User: How does this starting nanobody sit on its target, a protein adenylyltransferase?

Target: MESKEEIICALKQQMPYLHQKYGVDKLALFGSFAKGNASRESDVDLVVEFNKTPGLRFMELAQHIEKTLGKKVDLLTPEGVRHIRVPKSRENIKKQMQYV

Nanobody: QVQLQESGGGLVQPGGSLRLSCAASGRTFGIKAASWFRQAPGKEREFVATAIWRDGSTFYADSVQGRFTVSRDNAKNTVYLQMNSLKPEDTAVYYCAILARQPGYTSEIYWGQGTQVTVSS

Predicted structure:
């Protein structure tokens, strides 16, 4: 899985399962893959919106997406993004977000 | 390869406070998230709180929202649970769980042994 388009395609195919199993409402890509400058070692950076508090399913979701993509994955939430103290960093993430 | 040790449990009166700690030791390639769960006798284990390591965001079960605070200390690889305004229904064994990076792209969930919290007059 090497490109933004390949990652989005794979995640889009998974969305019904992610919704049913993990309570995922929305999923957005940001970071190096969204900007098109990812390396082989880059994490896939995602913002996840849940329909209810995920509990243990947050950790299981991270594991599932790593297996699906064959890539390291970092998950943020909309609340986590809002609490980023540096305004420029917060705004950059919002600008980069590409919904699956 | 990661070992977790909870501490800070004990007996406390209703309305009191306790602070739980969960220290991660052993070889780690980075912690991604930490969670607290609890289990009362005869009940299923339930979620209490999560901290996401990267952005510091937190989630809480409805039953503890506003009373409990989860936090982390990256230098010590330690997660904390500050429990205020404790109620008898908070009585349980509290477990920590940590999602940790492994070599390659996978992550693994590690569990502690638990620490007893008893809220009683």
């Amino acid at each position: 899985m090497e490109s933004k388009e390949e990652i989005i395609c794979a995640l889009k195919q998974q969305m019904p399962y992610l919704h049913q199993k993990y309570g995922v409402d929305k999923l957005a890509l940001f970071g190096s893959f969204a900007k098109g400058n990812a390396s082989r070692e880059s994490d896939v950076d995602l913002v996840v919106e849940f329909n209810k508090t995920p509990g243990l399913r947050f950790m299981e979701l991270a594991q599932h997406i790593e297996k699906t993509l064959g890539k390291k994955v970092d998950l943020l939430t909309p609340e986590g993004v809002r609490h980023i103290r540096v305004p420029k960093s917060r705004e950059n993430i919002k600008k980069q977000m590409q919904y699956v | 390869q990661v070992q977790l040790q909870e501490s800070g449990g004990g007996l406390v009166q209703p309305g009191g406070s306790l602070r739980l700690s969960c220290a991660a030791s052993g070889r780690t390639f980075g912690i991604k998230a930490a969670s607290w769960f609890r289990q009362a006798p005869g009940k299923e284990r339930e979620f209490v709180a999560t901290a996401i390591w990267r952005d510091g965001s937190t989630f809480y079960a409805d039953s503890v929202q506003g009373r409990f605070t989860v936090s982390r200390d990256n230098a010590k690889n330690t997660v904390y649970l500050q429990m205020n305004s404790l109620k008898p229904e908070d009585t349980a064994v509290y477990y920590c769980a940590i999602l940790a990076r492994q070599p390659g792209y996978t992550s693994e969930i590690y569990w502690g042994q638990g620490t007893q919290v008893t809220v009683s007059s």

Reply: Numbering runs sequentially along each chain, without an antibody scheme. Every structure here is computed, and each swap's effect is inferred from how a model rates the predicted interface, not measured.

The binder's Ala33, Ile52 and Phe59 gather around target Phe58, while framework Phe37 and Trp111 cover target Leu56. In CDR3, Leu99 and Ile109 rest on the target helix at Met59 and Gln63. The binder's Lys32, Arg54 and Arg101 form salt bridges with an acidic patch: Asp43, Asp45, Glu66 and Asp74.

User: What does Phe59His/Tyr105Lys do?

Reply: This mutant underperforms the start in silico. In CDR2, His59 trades target Phe58 and Thr77 for Glu79. In CDR3, Tyr105 lies against target Glu66 and Gly70 through Lys72, whereas lysine finds no lasting partner. Both lost aromatic contacts may matter.

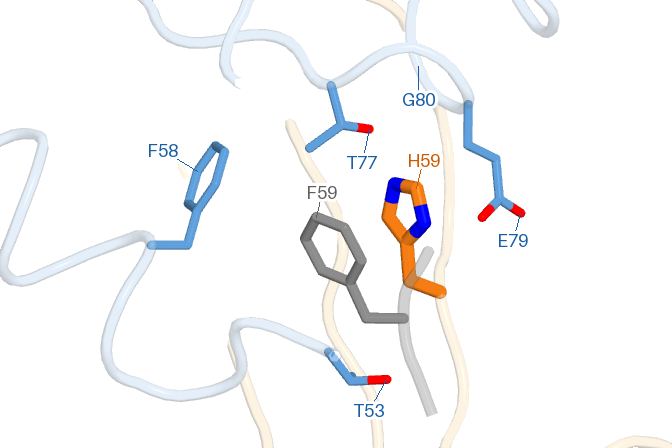
Phe59His near target Phe58, Thr77 and Glu79, with the old side chain gray, the new orange and target residues blue. Here and below, any dashes link polar atoms that lie close in one sampled model; the description keeps to bonds found in a majority of the models.

User: And Ile52Thr/Arg54Gly/Phe59Met, all in CDR2?

Reply: It also underperforms. Thr52 and Met59 still reach target Phe58, but Gly54 gives up arginine's salt bridges to target Asp45 and Asp74, the likeliest cost.

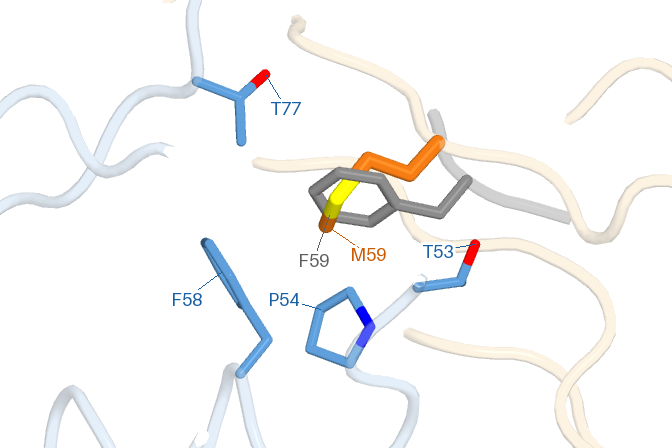
Phe59Met beside target Pro54, Phe58 and Thr77.

User: How about Lys32Arg/Thr58Asn/Tyr105His?

Reply: In silico, it underperforms the start. Arg32 in CDR1 pairs with target Asp74, and binder Arg101 takes over lysine's bonds to target Glu66 and the Val73 backbone. Neither Asn58 nor His105 holds a steady contact, so tyrosine's packing may again be missed.

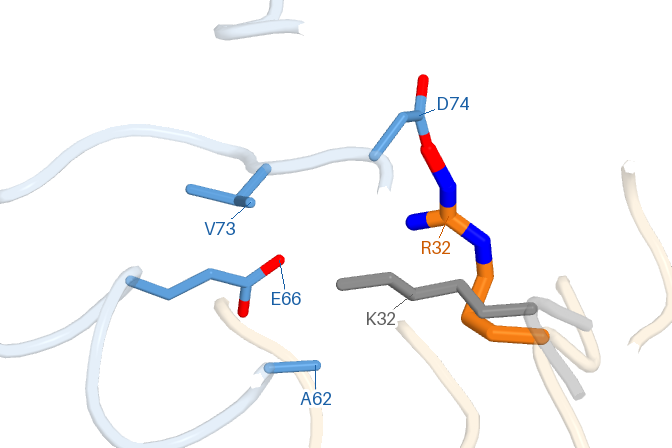
Lys32Arg among target Glu66, Val73 and Asp74.

User: What happens with Lys32Glu/Tyr105Phe/Thr106Ser?

Reply: The mutant underperforms by a wide margin. Glu32 pairs with target Lys72 but brings negative charge close to Glu66 and Asp74, which probably repel it. Phe105 retains most of tyrosine's contacts, and Ser106, like threonine, only grazes target Glu66.

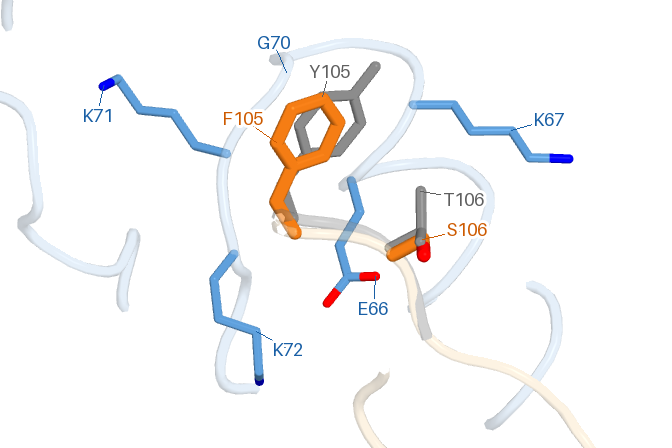
Tyr105Phe/Thr106Ser alongside target Glu66, Gly70, Lys71 and Lys72.

User: What about Ala34Pro/Asp55Asn?

Reply: It underperforms heavily, and the model cannot place it reliably. In the start, Ala34 brushes target Met59 and Asp55 rests on target Gly80. Proline might distort the end of CDR1, but no contacts are available to check that.

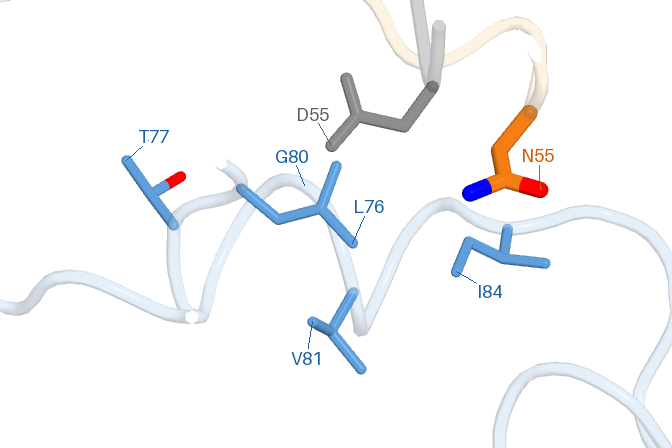
Asp55Asn with target Leu76, Gly80 and Ile84.

User: And Asp55Ile/Tyr105Trp?

Reply: This pair outperforms the start in silico and becomes the running best. Ile55 adds hydrophobic contact with target Leu76, and the larger Trp105 ring extends to target Lys67. Either gain could offset the salt bridge lost between binder Arg101 and target Asp74.

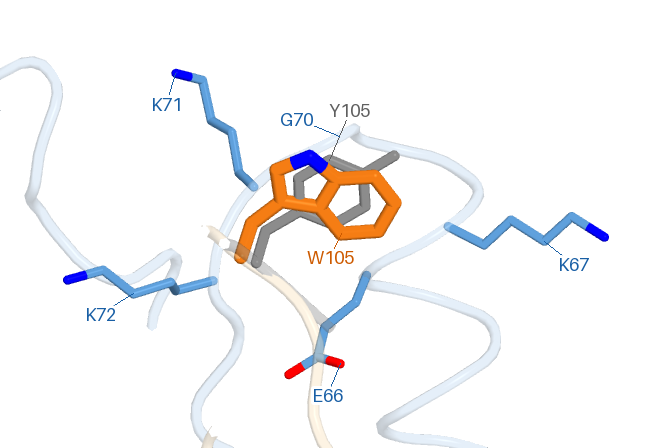
Tyr105Trp against target Glu66, Lys67 and Lys72.

User: How does Ser35Asp/Ile109Arg fare?

Reply: It badly underperforms the running best, with no dependable docking. Ser35 in CDR1 skims target Met59 and Ile109 lies on it, so two charges beside that greasy side chain are plausibly unwelcome.

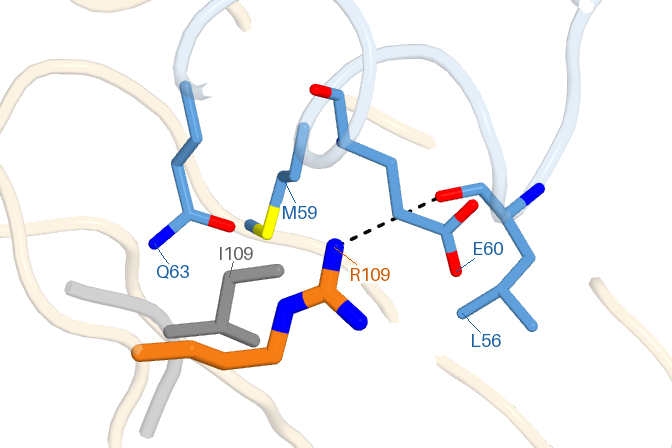
Ile109Arg near target Met59, Glu60 and Gln63.

User: What of Ser57Thr/Trp105Phe?

Reply: The mutant underperforms in silico. Thr57 in CDR2 presses on target Glu79 and Gly80, where serine makes only glancing contact, while Phe105 lets go of target Lys67 and Lys72. Reduced ring coverage or crowding at 57 could be responsible.

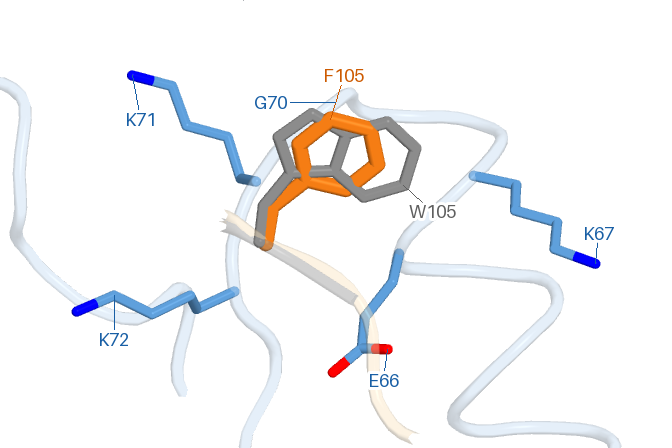
Trp105Phe beside target Glu66, Lys67 and Lys72.

User: And Leu99Tyr/Thr106Ile in CDR3?

Reply: These swaps underperform severely, leaving the placement uncertain. Leu99 normally fits against target Met59 and Gln63, where tyrosine may be too bulky, though a contribution from Ile106 cannot be excluded.

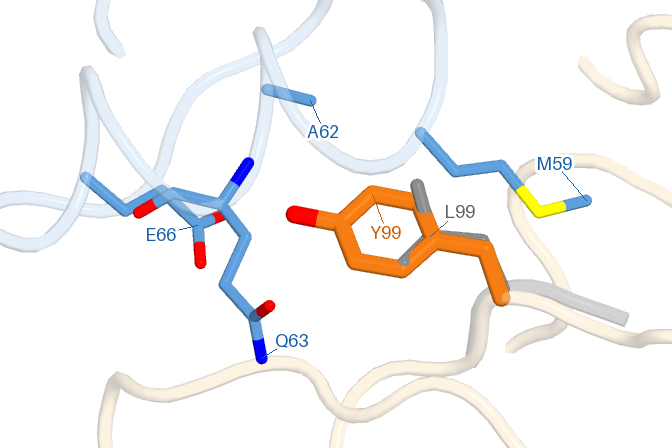
Leu99Tyr with target Met59, Ala62 and Gln63.

User: What does Ala34Glu/Phe59Leu give?

Reply: A mutant that greatly underperforms and has no trustworthy binding position. Glu34 may force a charge toward target Met59, and leucine replaces a ring that spans target Thr53, Pro54 and Phe58.

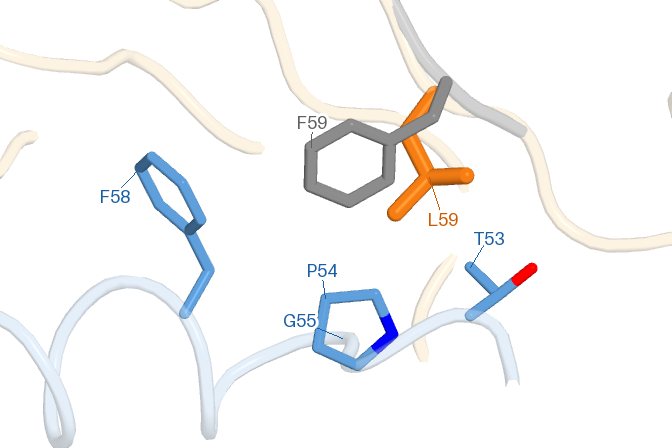
Phe59Leu near target Thr53, Pro54 and Phe58, with the mutant overlaid on the earlier design's pose.

User: How about Ala33Gly/Ile55Leu?

Reply: In silico it underperforms sharply. Lacking a methyl group, Gly33 loses target Phe58, while Leu55 keeps target Leu76 but exchanges Gly80 for Phe30. Lost packing or a floppier CDR1 may contribute, but the contacts hardly explain so large a drop.

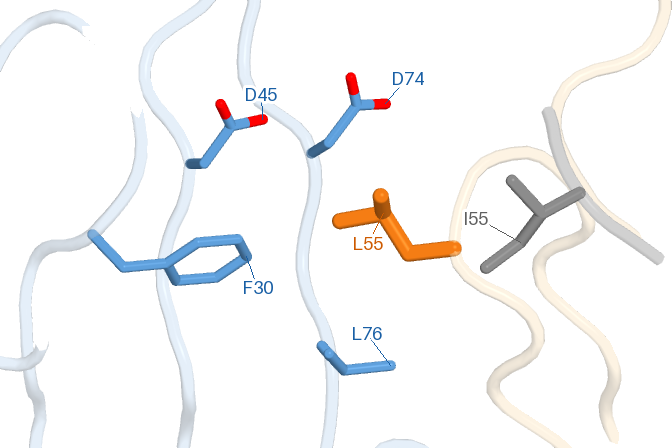
Ile55Leu near target Phe30 and Leu76, with the earlier binder overlaid on the mutant's pose.

User: And Arg54Val/Leu99Val/Thr106Ser?

Reply: It underperforms by a long way, and the nanobody docks differently. Val54 now meets target Glu6 and Cys9, Val99 meets Cys9, Lys12 and Gln13, and Ser106 has no stable partner. Arginine's salt bridges and leucine's helix packing may both help hold the original arrangement.

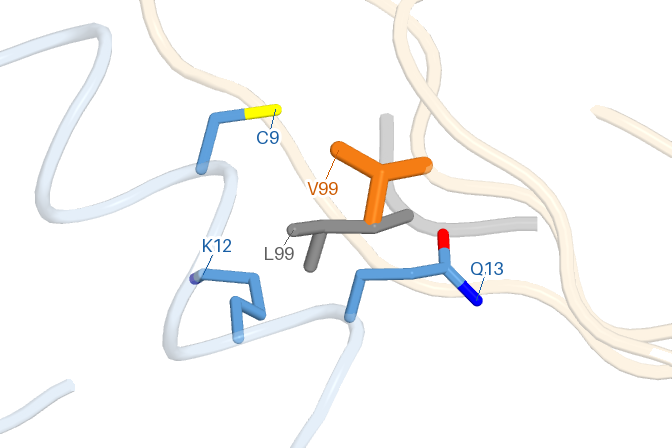
Leu99Val by target Cys9, Lys12 and Gln13, with the earlier binder overlaid on the mutant's pose.

User: What happens with Lys32Arg/Arg101Asn?

Reply: The result strongly underperforms the running best. Arg32 keeps lysine's bonds and adds target Asp74, but Asn101 forfeits the salt bridge to target Asp43. Binder Ile55 and Phe59 also shed contacts, suggesting a loosening that reaches CDR2.

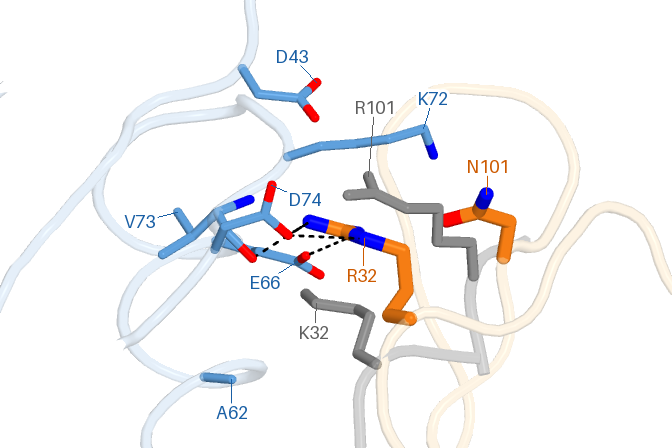
Lys32Arg/Arg101Asn among target Asp43, Glu66, Lys72 and Asp74.

User: What about Ser57Gly/Trp105Tyr?

Reply: This mutant outperforms in silico and is the new running best, keeping Ile55. Tyr105 regains its original contacts, without target Lys67, and Gly57 merely brushes target Gly80. No added contact explains the gain; glycine may ease the CDR2 turn.

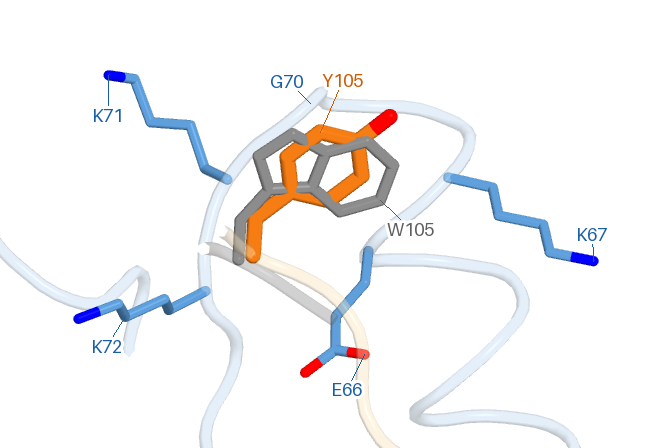
Trp105Tyr against target Glu66, Lys67 and Lys72.

User: And Lys32Tyr/Ser35Met/Ser107Lys?

Reply: It underperforms drastically, and the model settles on no convincing complex. Ser107 in CDR3 ordinarily hydrogen-bonds to target Gln63 and Glu66, a close fit that lysine could disrupt. Extra bulk at 32 and 35 is also suspect.

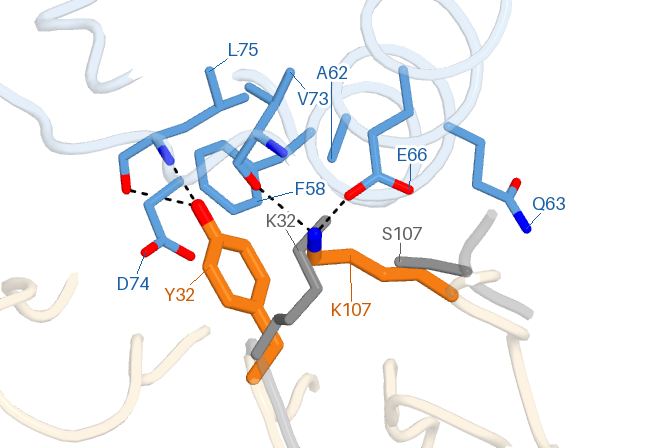
Ser107Lys and Lys32Tyr near target Gln63, Glu66 and Val73.

User: How does Lys32Leu/Ile55Asp/Thr106Leu do?

Reply: It outperforms the running best in silico and replaces it. Leu32 surrenders lysine's salt bridge and hydrogen bond, but Leu106 now lies on target Glu66 and Lys67. The restored Asp55 touches target Leu76, Gly80 and Ile84, and binder Arg54 gains packing on target Phe30 and Leu76. Broader packing seems to compensate, though no single swap can be credited.

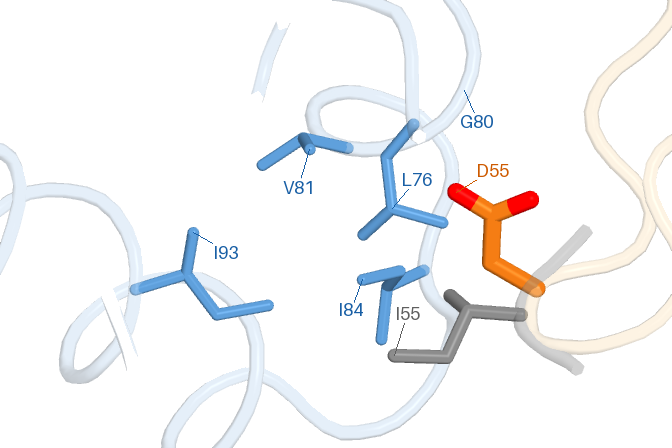
Ile55Asp beside target Leu76, Gly80 and Ile84.

User: And Ala33Tyr/Gly57Leu?

Reply: The pair underperforms markedly. Tyr33 adds target Met59 and a hydrogen bond to the Leu75 backbone, and Leu57 reaches target Glu79, Gly80 and His83. Yet binder Ile52 and Arg54 both lose target Leu76, as though the bigger side chains prop CDR2 away.

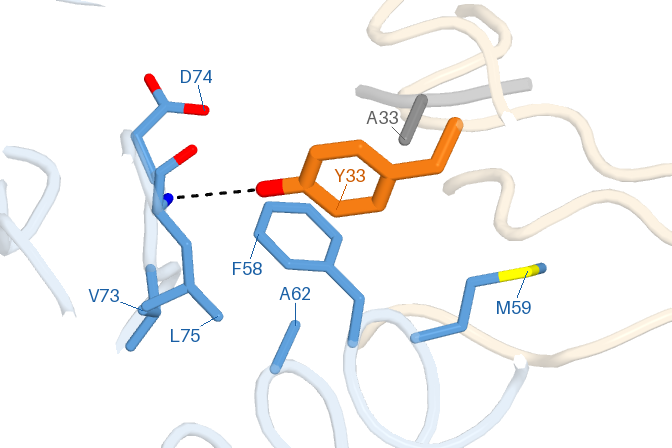
Ala33Tyr among target Phe58, Met59 and Leu75.

User: Which design is best overall?

Reply: The one differing from the start by Lys32Leu/Ser57Gly/Thr106Leu. It far outperforms the start in silico, with a confidently predicted interface, although real binding is unknown.

Sequence: QVQLQESGGGLVQPGGSLRLSCAASGRTFGILAASWFRQAPGKEREFVATAIWRDGGTFYADSVQGRFTVSRDNAKNTVYLQMNSLKPEDTAVYYCAILARQPGYLSEIYWGQGTQVTVSS

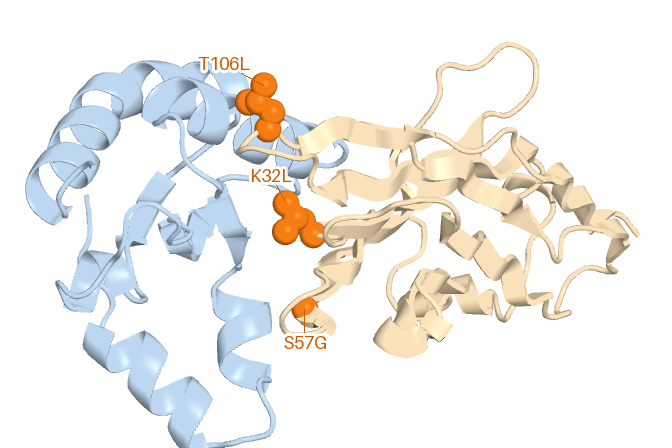
The whole final complex, with the target pale blue, the binder pale orange and side chains that differ from the start as orange spheres.

User: What does this target want from a binder?

Reply: The predictions favor hydrophobic cover for its Leu56, Phe58 and Met59: binder Phe37 and Trp111 on the first, Ala33, Ile52 and Phe59 on the second, and Leu99 and Ile109 on the third. They also favor arginines at binder 54 and 101, facing target Asp45, Asp74 and Asp43.

Around target Glu66, the preferred binder has tyrosine or tryptophan at 105, leucine at 106 and a hydrogen-bonding serine at 107. Leucine can replace Lys32, position 55 accepts aspartate or isoleucine, and small residues suit 33 and 57, with alanine and glycine in the best design.

The modelled results argue against negative charge at 32, new charges near target Met59, extra bulk at 33, 57 or 99, and removing either arginine. Because every mutant combines swaps, these single-position preferences remain inferences.